Q: The target is an HPt domain-containing protein from Nitrosopumilus.

Target sequence: MSDEFLAVATREIGEDLAGLEAIFTICKNDRDVISNADNFQKHTHKIRGLAPMMGKASLGKISGSLDTLLKTVLPGNDVDGIFDLLSEILPFMKSLMADDACDFLAVEEKISKIQNVSN

Starting minibinder: SEEEKEDLIDDLPNFLGVQPKALGIILNAHEKGEYKSEEEFKSRLENLEKDYIKIMGELAAAA

Backbone model:
């Protein structure tokens, strides 16, 4: 991708990461996260789409895993541990913008555990 | 692959949302005289066009 494309995509992913943080800041527990799942998912969907085009494969994969989790969350359904998960993953996603070589496998495993418990 | 095609189709609106903004950067830099030559300006436009051709080519190859 051209330098100008990468510059815009980088800025937009940064805005989406800030959006995720802003929503998370008003959340106090798993129920608050579930109540805002559609707002979170809007950001994870954009990052999932843009990150691979920038060569940020790990960020794309983590964002895709969160996007899938957030799509399955419905009002009235409980997802234990999603608040703690986001508290850990959001800072990690910002780190992946700087260094895509960060160990994301441990984070993927945590997402998978929450999806399995919720089923 | 079919999975790669579905991912590209789902992501195409995000790509098409970024492309005009990247063009805006190039046009603004040209207006401000930030390029050293008309050739540099044209090269930046061509690179942006190559991004579009690359994405459309990947979509066609995934079909």
């Amino acid at each position: 991708m051209s330098d100008e494309f990468l510059a815009v995509a980088t800025r937009e992913i940064g805005e989406d990461l800030a959006g995720l943080e802003a929503i998370f800041t008003i959340c106090k527990n798993d129920r608050d996260v579930i109540s805002n799942a559609d707002n979170f998912q809007k950001h994870t969907h954009k990052i999932r789409g843009l990150a691979p085009m920038m060569g940020k494969a790990s960020l794309g994969k983590i964002s895709g895993s969160l996007d899938t989790l957030l799509k399955t969350v419905l009002p009235g359904n409980d997802v234990d541990g999603i608040f703690d998960l986001l508290s850990e993953i959001l800072p990690f996603m910002k780190s992946l913008m700087a260094d895509d070589a960060c160990d994301f496998l441990a984070v993927e495993e945590k997402i998978s555990k929450i999806q399995n418990v919720s089923n | 692959s079919e999975e790669e095609k579905e991912d590209l189709i789902d992501d195409l609106p995000n790509f098409l949302g970024v492309q005009p903004k990247a063009l805006g950067i190039i046009l603004n830099a040209h207006e401000k005289g930030e390029y050293k030559s008309e050739e540099e300006f044209k090269s930046r436009l061509e690179n942006l066009e190559k991004d579009y051709i690359k994405i459309m080519g990947e979509l066609a190859a995934a079909a």

A: The structures and binding effects here are all computed rather than measured, so they may be mistaken.

Q: What would you expect if D10L and V18T were applied to the binder together?

A: Expect weaker binding, likely, so the starting design stays. In the binder's first helix, Asp10 only grazes the target's His45 and Arg48, while Val18 rests against its Phe5, Val8 and Leu50. The mutant has no reliable predicted placement. Threonine's hydroxyl may suit that greasy patch poorly, but the two mutations can't be judged separately.

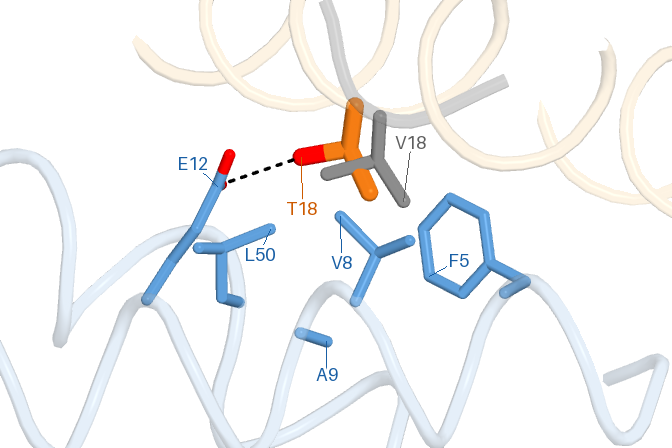
V18T beside the target's Phe5, Val8, Ala9, Glu12 and Leu50, with the old side chain gray, the new one orange and target residues blue. The close-ups each come from a single predicted structure, whose polar contacts are dashed; the discussion ignores those that don't recur across predictions.

Q: What's G17D likely to do to binding?

A: Likely nothing, and it isn't kept. The binder's Gly17, in the first helix, has no lasting contact with the target. Aspartate puts a negative charge near the target's Glu12, which offers no attraction but seems to be tolerated.

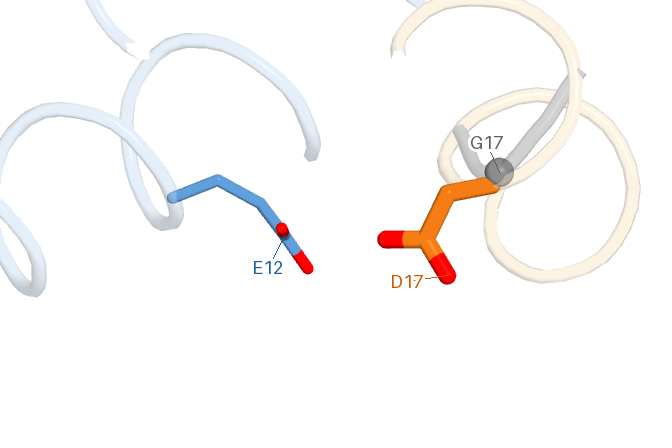
G17D with the target's Glu12.

Q: Tell me plainly whether D11H with R44K helps or harms binding.

A: Neither, the prediction says, so both are dropped. Histidine at binder position 11 lies against the target's Gly49, as aspartate did. In the second helix, Arg44 forms salt bridges with the target's Asp3 and Glu4, whereas lysine pairs only with Glu4 and packs against it. Keeping that partner may be enough.

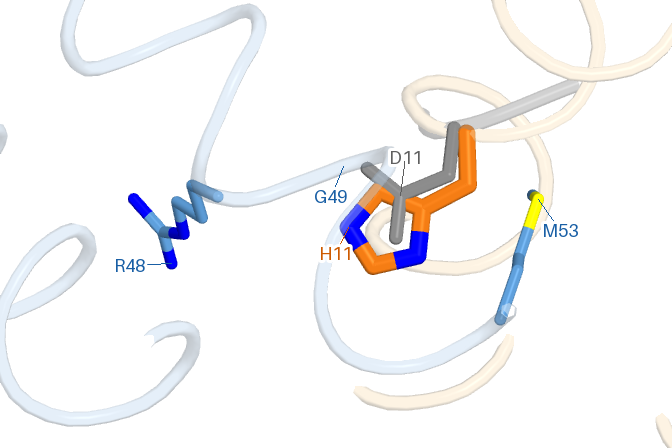
D11H with the target's Arg48, Gly49 and Met53.

Q: Explain how V18L with Q19M changes binding.

A: Predicted binding stays as it is, and so does the best design so far. Leucine at binder position 18 keeps valine's contacts with the target's Phe5 and Val8, reaches Ala9 and Glu12, and gives up Leu50. The binder's Asn14 also leaves Leu50. Met19 settles against the target's Phe5, which glutamine only brushed. The gains and losses may cancel.

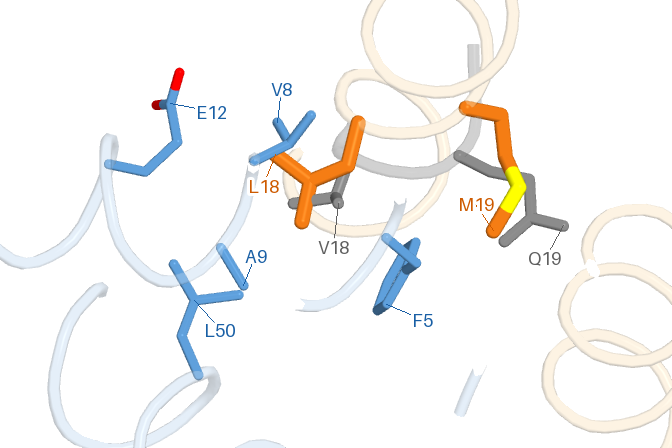
V18L and Q19M with the target's Phe5, Val8, Ala9, Glu12 and Leu50.

Q: Would R44H tighten or loosen the grip on the target?

A: Neither, in the model, so the binder keeps Arg44. Histidine replaces the salt bridges to the target's Asp3 and Glu4 with a hydrogen bond and packing against Glu4. Elsewhere, binder Asp7 loses its salt bridge to target Arg48, and binder Val18 leaves target Leu50. A polar partner for Glu4 appears sufficient, even without a full charge.

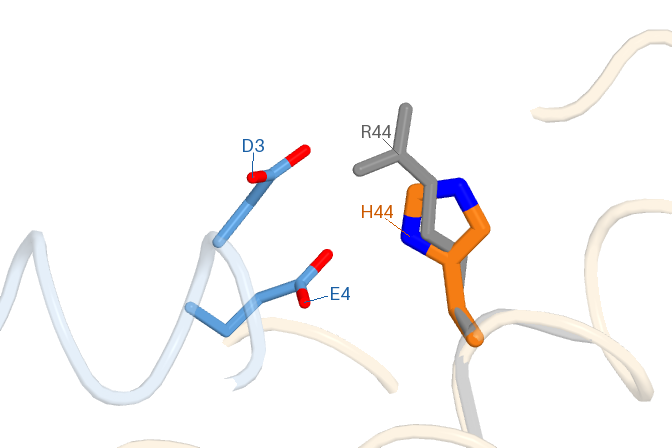
R44H with the target's Asp3 and Glu4.

Q: What would you expect from Y35E together with K54Y?

A: Probably weaker binding, so neither is adopted. Tyr35, in the binder's loop, skims the target's Glu4, and glutamate there makes no lasting contact. In the second helix, Tyr54 lies against the target's Met1, which lysine hardly reached, while Arg44 loses its bridge to the target's Asp3. Trading an aromatic ring for an acid near Glu4 could be the cost, though neither mutation is seen alone.

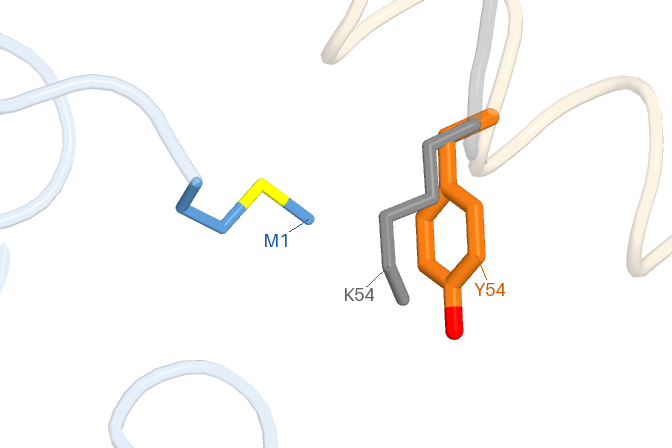
K54Y with the target's Met1.

Q: What's K21R likely to do to binding?

A: Likely diminish it, so lysine stays. From the binder's first helix, Lys21 lays its chain against the target's Val8 and forms a salt bridge with Glu12. With arginine, the binder's position on the target becomes uncertain. The charge is the same, so perhaps the broader, flat tip fits less well than lysine's compact amine.

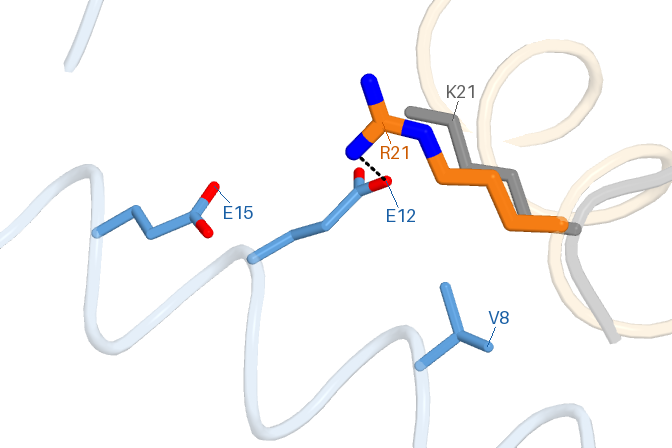
K21R with the target's Val8, Glu12 and Glu15.

Q: Does N47M help or harm the binder?

A: Neither is predicted, and it is set aside. Asparagine and methionine at this position in the binder's second helix both just brush the target's Ser2, so the longer, greasier chain finds nothing new. Binder Arg44 loses its bridge to target Asp3 without evident cost.

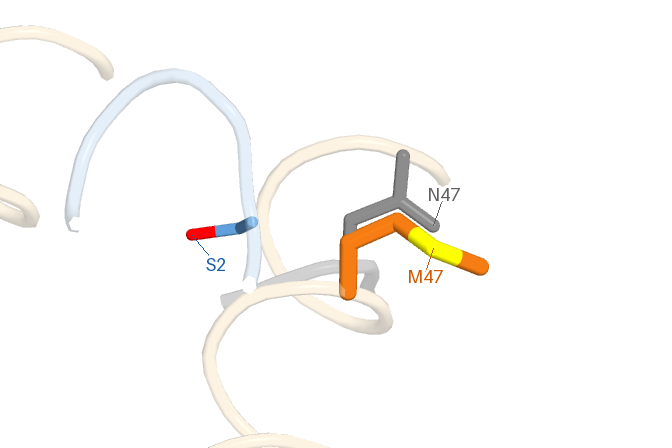
N47M with the target's Ser2.

Q: Briefly, how does E4A with N47A change binding?

A: It boosts predicted binding, making this the best design so far. The contacts don't explain why. Binder position 4 has no steady hold on the target before or after, Ala47 still only grazes the target's Ser2, and Arg44's bridge to the target's Asp3 is lost. Alanine favors helices and may steady the binder, but neither mutation can take the credit alone.

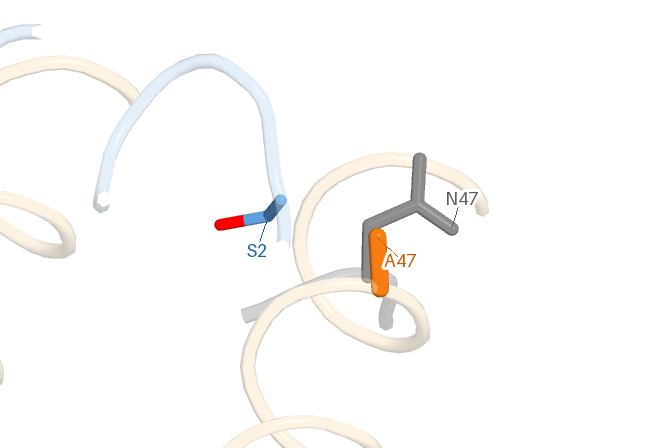
N47A with the target's Ser2.

Q: With those alanines in place, would G17D tighten or loosen the grip?

A: Neither, likely, so glycine remains. The aspartate again brings a like charge near the target's Glu12, where glycine had no steady contact. The binder's Phe15 also slips off the target's Met1, with little apparent consequence.

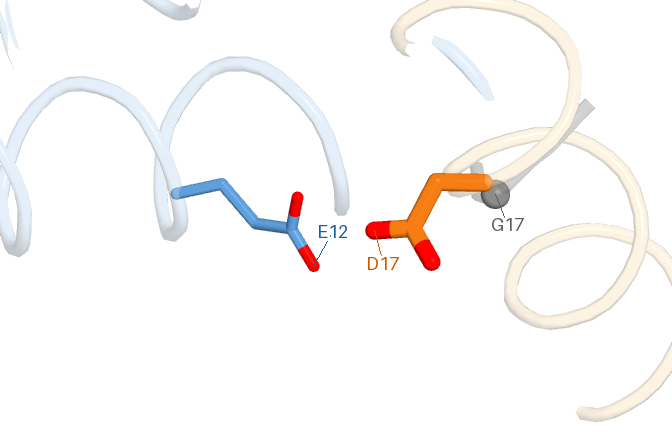
G17D in the design carrying E4A and N47A, with the target's Glu12.

Q: What would you expect if E34L were applied to the best design so far?

A: Expect much weaker binding, so it is discarded. The binder's Glu34 sits in the loop without any lasting target contact, yet with leucine no dependable bound arrangement emerges. The contacts can't account for that. One possibility is that a hydrophobic side chain disturbs the loop that positions the helices.

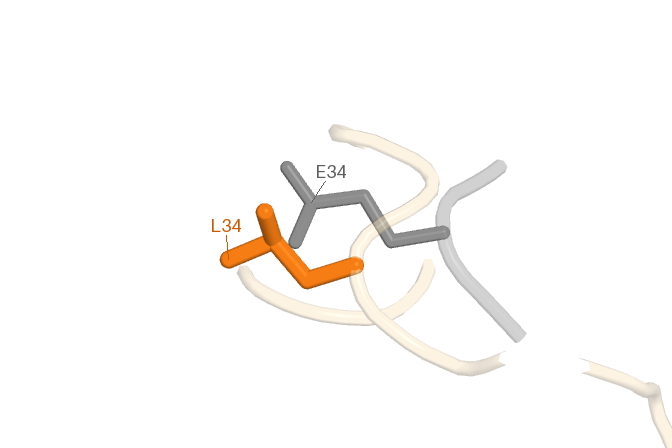
E34L with the variant overlaid on the earlier design's pose, and no target residue near enough to draw.

Q: What's Q19M likely to do on its own?

A: Likely nothing, and it isn't carried forward. Methionine in the binder's first helix again turns glutamine's glancing touch on the target's Phe5 into real packing. The binder's Phe15 and Val18 already cover that ring, so more contact may add little.

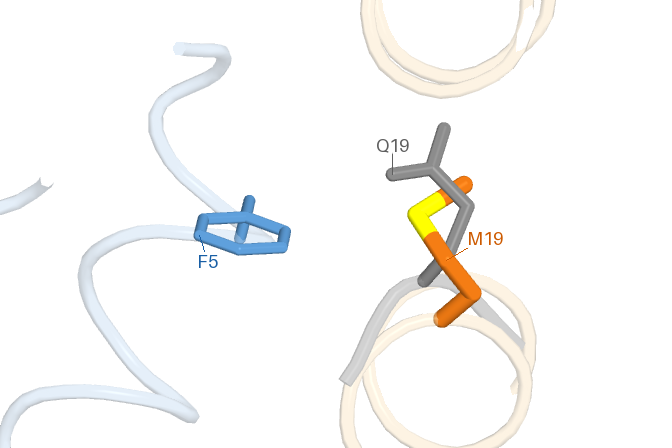
Q19M with the target's Phe5.

Q: Tell me plainly whether P20A helps or harms.

A: It helps, by prediction, and joins the best design so far. Neither residue at binder position 20 holds on to the target. Proline lacks the backbone hydrogen that a helix uses for bonding, so alanine may let the first helix settle better. The contacts do shift: binder Val18 gains target Ala9, while binder Asn14 leaves target Leu50 and binder Phe15 leaves target Met1.

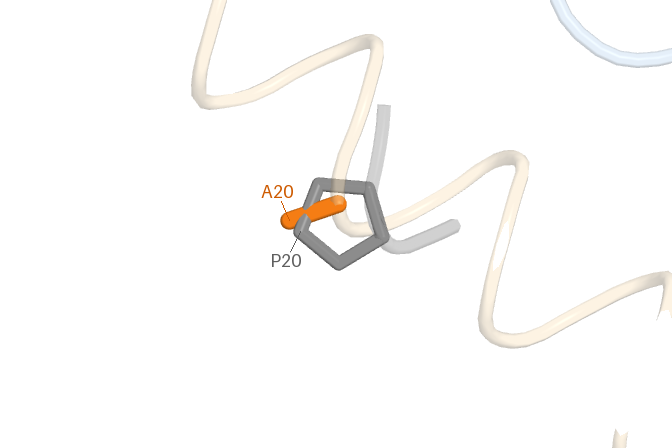
P20A, with no target residue close enough to show.

Q: How does D10E change binding?

A: It leaves predicted binding as is, so aspartate stays. The binder's Asp10 only skims the target's His45, while the longer glutamate packs against it and forms a hydrogen bond. Meanwhile binder Ile55 loses target Met53, which may offset the gain.

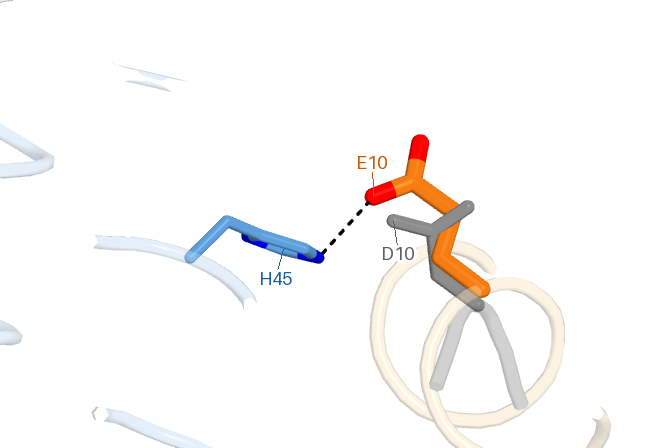
D10E with the target's His45, the old binder overlaid on the new pose.

Q: Would I9A tighten or loosen the grip?

A: Tighten it greatly, the model predicts, so this becomes the best design so far. Position 9, in the binder's first helix, makes no steady target contact as either residue. The changes appear in the second helix, where Ala47 now rests on the target's Ser2 and Leu59 on its Met53, while Ile55 leaves its Met1. Removing a bulky, branched side chain may let the helices seat better, though that is an inference.

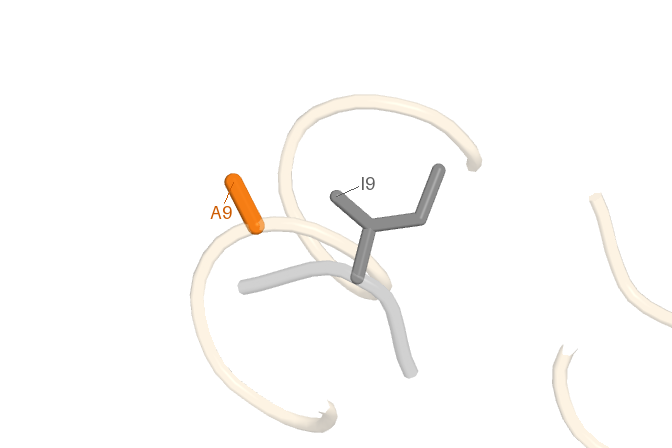
I9A with the old binder overlaid on the new pose, and no target residue near enough to draw.

Q: What would you expect from N14M together with L59F?

A: Expect weaker binding, likely, so neither is kept. Methionine at binder position 14 retains asparagine's contact with the target's Lys46 and adds Leu50. But Phe59 scarcely reaches the target's Met53, against which leucine packed. The binder's Ala47 also leaves the target's Ser2, and Ile55 trades the target's Phe5 for Met1. The rigid ring may unseat the second helix, although methionine could share the blame.

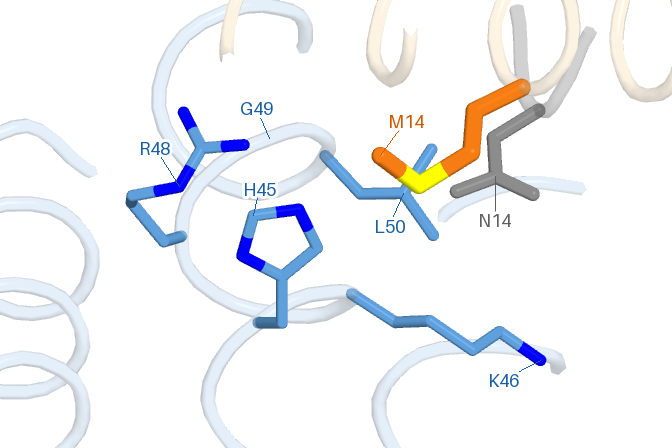
N14M with the target's His45, Lys46, Arg48, Gly49 and Leu50.

Q: Which design comes out best overall?

A: The one carrying E4A, I9A, P20A and N47A. It is predicted to bind far better than the start, with a confidently modelled interface.

Final sequence: SEEAKEDLADDLPNFLGVQAKALGIILNAHEKGEYKSEEEFKSRLEALEKDYIKIMGELAAAA

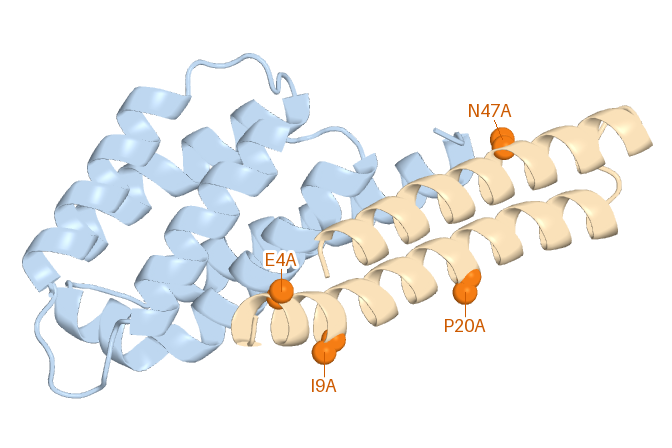
The final complex, with the target pale blue, the binder pale orange and side chains that differ from the start as orange spheres.

Q: So what does this target want from a binder?

A: The predictions favor hydrophobic cover for the target's Phe5, Val8, Ala9, Leu50 and Met53. The binder supplies it through Phe15 and Val18 in the first helix and Leu48, Ile55 and Leu59 in the second. Its Ala22, Ile25 and Ile26 lie against the target's Glu4, and its Ala47 against Ser2.

Polar contacts surround that patch. The binder's acidic Asp7 and Asp11 pair with the target's Arg48, Asp10 hydrogen-bonds to His45, and Asn14 rests on Lys46. Binder Asp51 hydrogen-bonds to target Ser2 and packs against Met1. Binder position 21 favors lysine for the target's Val8 and Glu12, whereas position 44, facing Glu4, accepts arginine, lysine or histidine.

Predicted gains come from alanines at positions with little or no direct contact, while added contacts from Glu10 or Met19 bring no clear benefit. The predictions argue against arginine at binder position 21 and especially leucine at loop position 34. They also disfavor D10L with V18T, Y35E with K54Y, and N14M with L59F, though only as pairs.